Engineer: This site mixes greasy side chains with charged groups and exposed backbone, so a binder has to cover the first without stranding the rest. The target is a DUF4123 domain-containing protein from Vibrio, and the binder is a 71-residue minibinder.

Target: MKHKALEKLMTTPEMDHWLVVDTVRVPDIAQLAYQCEEAPAMQKLFVGTEHEHLLAQSPVAFRFTGSEEIAIQMVEDYALRTSCVLFSCERSLDEETLMAHLQALHDVYIDSAPLFFRYYGSPLWEEIVHQLTDEDIRTILGPCQSMSWTDSNQQFRTLHHPARMPEAVTQPYELISPVFKAWV

Starting binder: MSEEEKEERRKRIEKLQKELKRLIESDDDEDNEEKIKEIDKQIYELASLDEKAFAIVVFKYDAYLKRRRRR

Analyst: The structures and effects on binding are a prediction model's presumably reasonable guesses, not measurements. The binder meets the target through its second helix and the following loop. Each round is compared with the reference, the best design so far.

Engineer: Take E45H/S48Y/K52Y/F54N. On the target, E45 hydrogen-bonds to Q57, S48 to D22 and R25, K52 pairs with E127, and F54 touches R118, L124 and W183. Stronger or weaker?

Analyst: Far weaker, the prediction suggests. No reliable pose emerges, and the blame can't be divided among the substitutions.

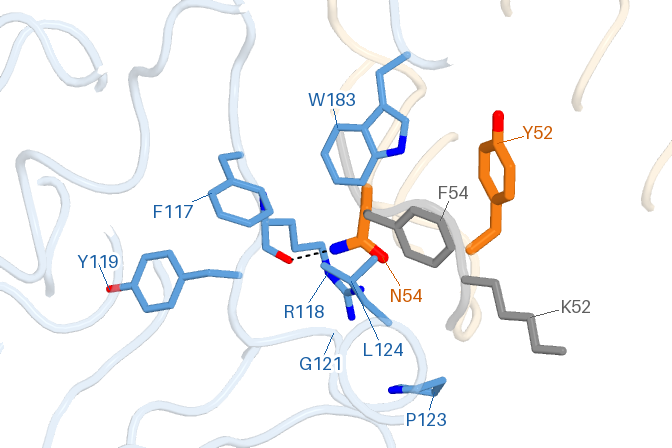
Binder F54N and K52Y near target R118, P123 and W183, with old side chains gray, new ones orange and target residues blue. Here and below, any dashes link polar atoms that lie close in one sampled model; the text goes by what most predictions agree on, which may be fewer bonds.

Engineer: Is D40S/Y44R/E51Q/A55K worth keeping? D40 hydrogen-bonds to target H53, Y44 lies against target V24, F46, L54 and F116, E51 hydrogen-bonds to target Y78, and A55 touches target W183.

Analyst: No, predicted binding declines sharply, with no dependable pose. Putting charges against nonpolar surfaces at binder positions 44 and 55 may contribute.

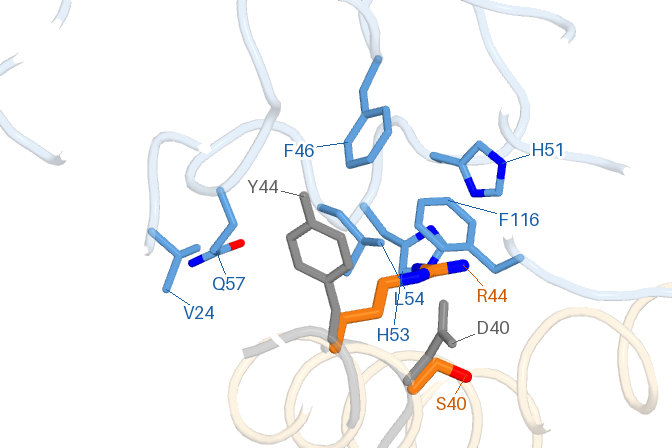
Binder Y44R and D40S, overlaid on the reference pose, near target F46, H53 and F116.

Engineer: Does F54I bind better or worse? F54 rests on target L124 and W183 and shares a backbone hydrogen bond with target R118.

Analyst: Worse, as modelled. Isoleucine keeps only the contact with W183. Its branching near the backbone may hinder pairing with R118.

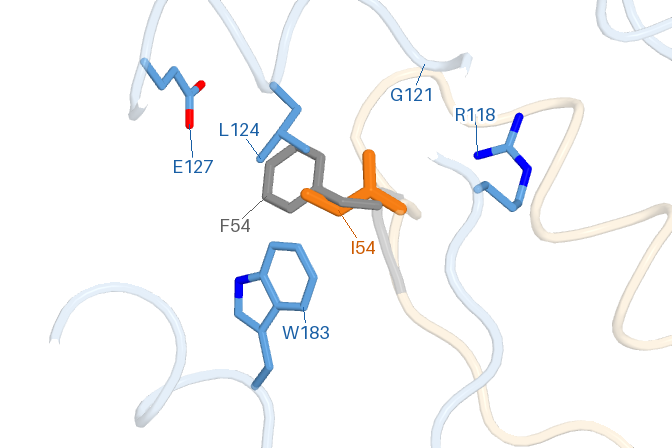
Binder F54I near target R118, L124 and W183.

Engineer: Does A55Y enhance binding? The alanine touches target W183.

Analyst: No, it greatly reduces predicted binding and leaves the pose uncertain. Tyrosine may be too large for this arrangement of the loop.

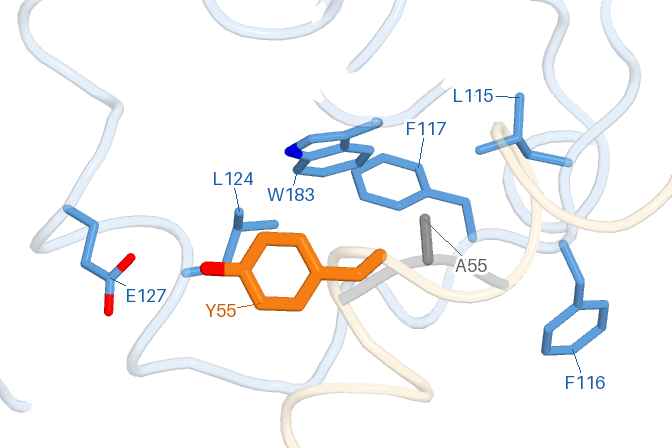
Binder A55Y, overlaid on the reference pose, near target F117, L124 and W183.

Engineer: Would A53K/F54G/A55I/I56F strengthen binding? A53 and F54 make backbone hydrogen bonds to target R118, and I56 to target F116. F54 and A55 touch target W183.

Analyst: Yes, it is predicted to get stronger, and this becomes the reference. The pose shifts. Binder I55 takes over the backbone pairing with target R118, and V57 that with F116. I55 also covers target F117, G121, L124 and W183, while F56 settles among V108, I110, L115, F117, L175, F180, W183 and V184. Binder G54 hydrogen-bonds to R118, K53 has no lasting contact, and E51 gains a salt bridge to target R25. Burying more hydrophobic surface probably helps, though the credit is shared.

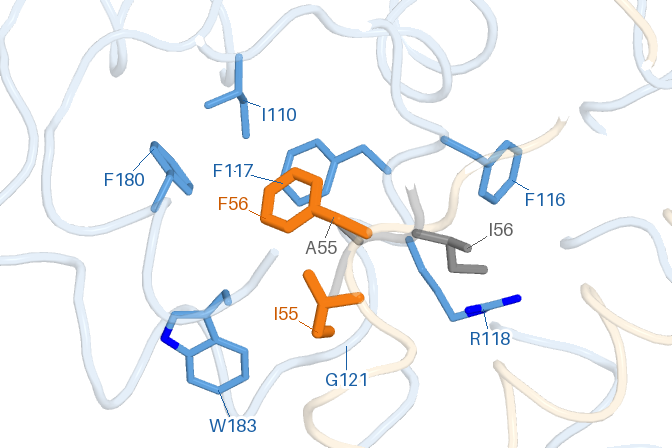
Binder I56F and A55I near target I110, F117, F180 and W183.

Engineer: Is Y44R/A47V/S48N/L49E a stronger or weaker candidate? Y44 covers the target patch around F46, S48 hydrogen-bonds to target D22 and R25, and A47 and L49 graze target R118 and R25, respectively.

Analyst: Much weaker, the model indicates, without a trustworthy pose. Arginine again replaces a well-packed ring, which is suggestive, but Y44R is not isolated.

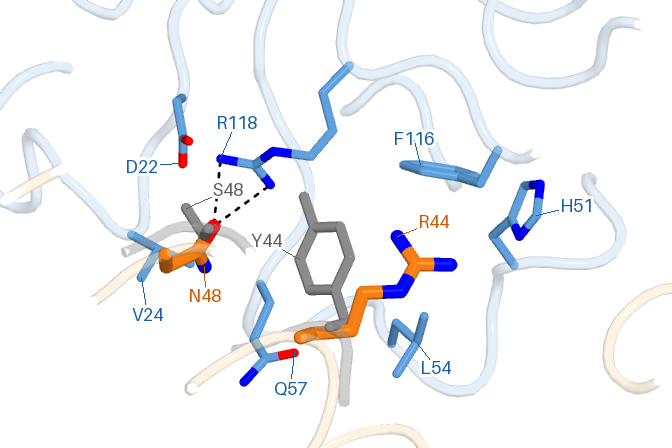
Binder Y44R and S48N near target D22, V24 and F116.

Engineer: Would E51V/G54I be worth adopting? E51 pairs with target R25 and hydrogen-bonds to target Y78, and G54's backbone bonds to target R118.

Analyst: No, expected binding falls steeply and the pose is unresolved. Valine can't supply those polar bonds, and isoleucine may restrict the loop.

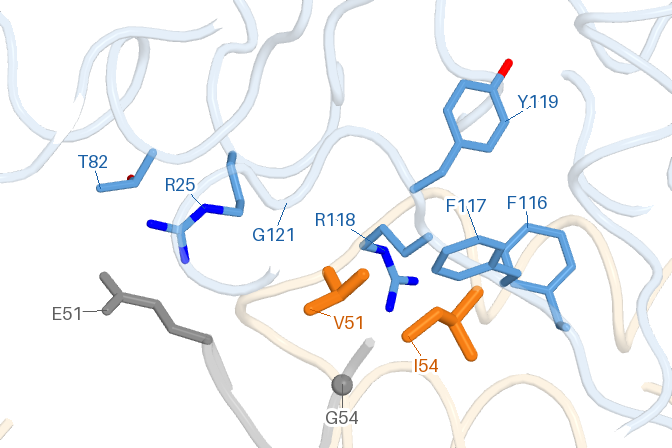
Binder E51V and G54I, overlaid on the reference pose, near target R25 and R118.

Engineer: I'm deciding whether to order L49F. The leucine only brushes target R25. Better or worse?

Analyst: Worse; predicted binding drops. F49 rests against target V24 and R25, but binder G54 and I55 lose their hydrogen bonds to target R118, and Y44 its bond to target Q57. In this background, those losses seem to outweigh the added packing.

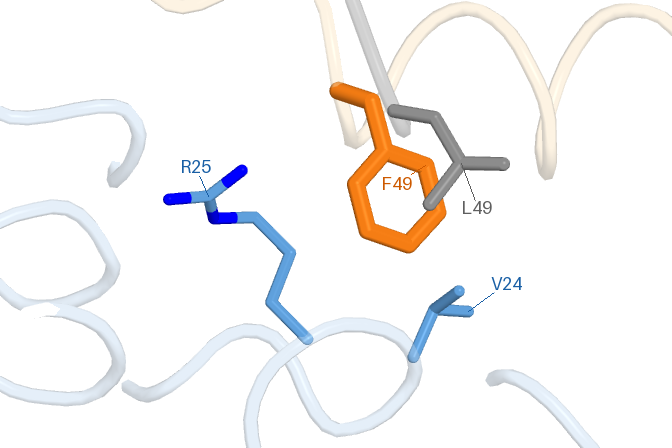
Binder L49F near target V24 and R25.

Engineer: Does K37N/A47S/E51Y/G54D enhance binding? K37 touches target H53, A47 skims target R118, E51 bonds to target R25 and Y78, and G54 to R118.

Analyst: No, it reduces computed binding. Binder N37 and D54 preserve the old contacts, S47 hydrogen-bonds to R118, and Y51 bonds to target D22 while lying against R25, T82 and their neighbors. The extra contacts may not repay the lost salt bridge.

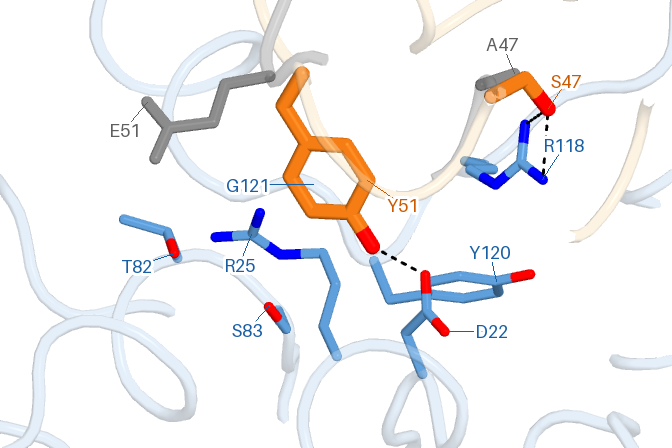
Binder E51Y and A47S near target D22, R25 and R118.

Engineer: With L49F/F59L, would binding get stronger? L49 grazes target R25, and F59 leans on target L54 and F116.

Analyst: Yes, by prediction, and both enter the reference. F49 again meets V24 and R25, now without those hydrogen-bond losses, while L59 touches only F116. Since L49F alone fares worse, F59L appears to make the difference, perhaps by giving the loop room. Its effect without F49 is unknown.

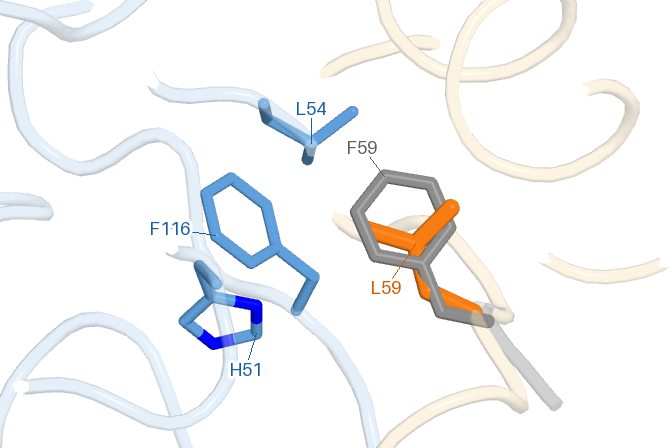
Binder F59L near target L54 and F116.

Engineer: Is K37Y/S48E/F49V/E51F stronger or weaker? K37 touches target H53, S48 and F49 meet target V24 and R25, and E51 bonds to R25 and target Y78.

Analyst: Far weaker, it seems from the prediction, and no convincing pose forms. Losing the salt bridge or bringing an acid near target D22 could contribute.

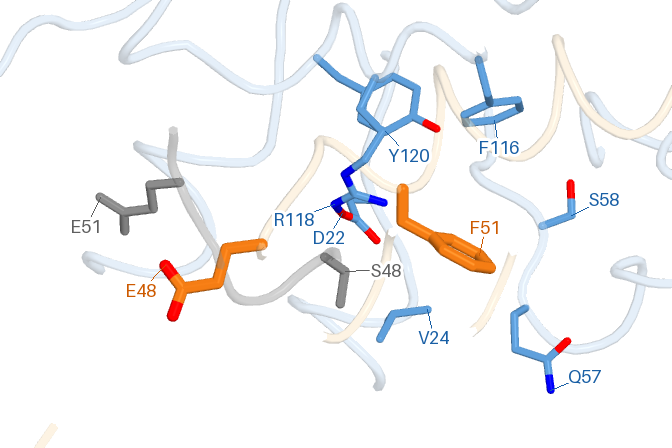
Binder E51F and S48E, overlaid on the reference pose, near target D22, V24 and R118.

Engineer: Is V57Y worth keeping? V57 pairs its backbone with target F116.

Analyst: No, modelled binding declines. Tyrosine keeps that bond and adds side-chain contact with F116, so the contacts don't explain the loss.

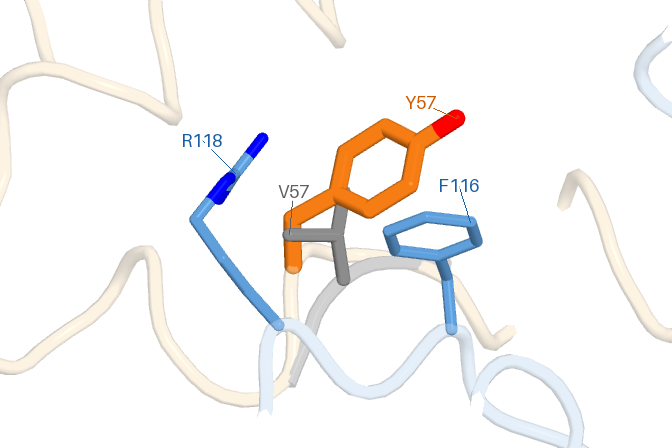
Binder V57Y near target F116 and R118.

Engineer: Does D62A bind better or worse? D62, in the binder's third helix, sits against target E50.

Analyst: Better; predicted binding improves, and the reference takes this substitution. Alanine still touches E50, and probably helps by removing repulsion between neighboring negative charges.

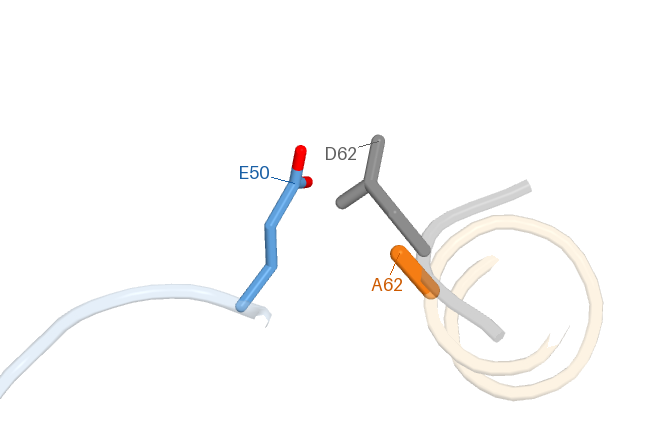
Binder D62A beside target E50.

Engineer: Does V57Y/A63Q enhance binding? V57 has its backbone bond to target F116, and A63 has no consistent target contact.

Analyst: No, it reduces predicted binding substantially. Y57 keeps the bond, and Q63 finds no steady partner. Binder A62 loses contact with target E50, and K53 loses a hydrogen bond the reference makes to target V184's backbone. V57Y is already unfavorable alone, but A63Q's share is unclear.

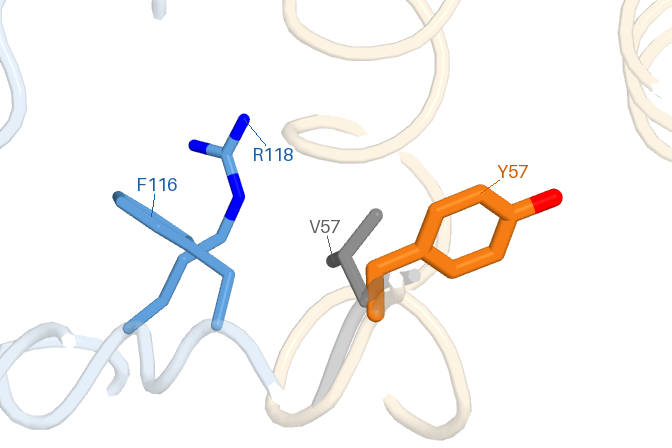
Binder V57Y near target F116 and R118.

Engineer: Would F56I make binding stronger? F56 occupies the target pocket that includes V108, I110, F117, F180 and W183.

Analyst: No, it is expected to weaken greatly. Isoleucine touches only target F116, and binder K53 loses its bond to target V184. Being hydrophobic is apparently insufficient here: the pocket seems to need the ring's size and shape.

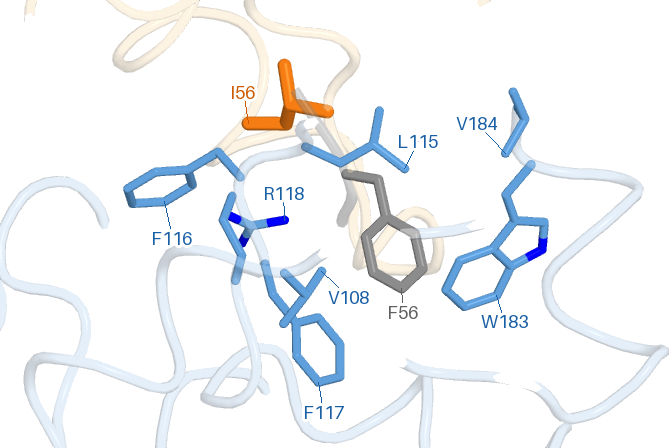
Binder F56I near target V108, F116, F117 and W183.

Engineer: Which design comes out best overall?

Analyst: The one carrying L49F/A53K/F54G/A55I/I56F/F59L/D62A. It is predicted to bind far better than the start, with a confidently modelled interface.

Final binder: MSEEEKEERRKRIEKLQKELKRLIESDDDEDNEEKIKEIDKQIYELASFDEKKGIFVVLKYAAYLKRRRRR

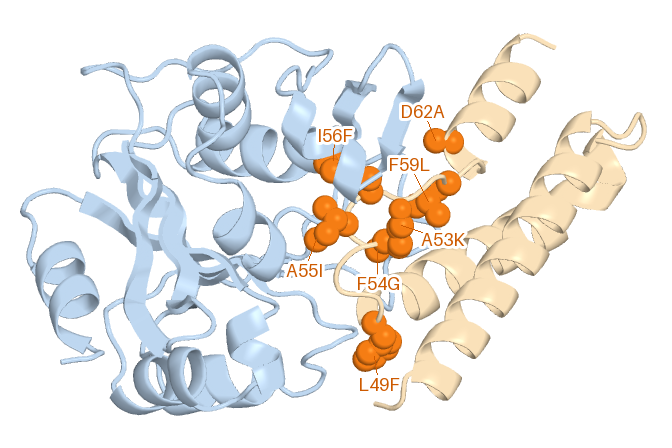
The whole final complex, with the target pale blue, the binder pale orange and side chains that differ from the start as orange spheres.

Engineer: What does this target want from a binder?

Analyst: The predictions favor phenylalanine at binder position 56, filling the hydrophobic pocket, with isoleucine at 55 against target L124 and W183. They favor a loop whose backbone pairs with target R118 and F116 through positions 55 and 57, with glycine at 54 and valine at 57. Binder F49 is favored when accompanied by L59.

They also support keeping binder Y44 on the patch around target F46, a small S48 beside target V24, and an acidic E51 facing target R25 and Y78, though those positions change only in combinations. Near target E50 they prefer neutral alanine at 62, and binder K66 supplies a salt bridge there.

They argue against an acid at 62, tyrosine at 57, shrinking the residue at 56, and extra packing that costs backbone hydrogen bonds.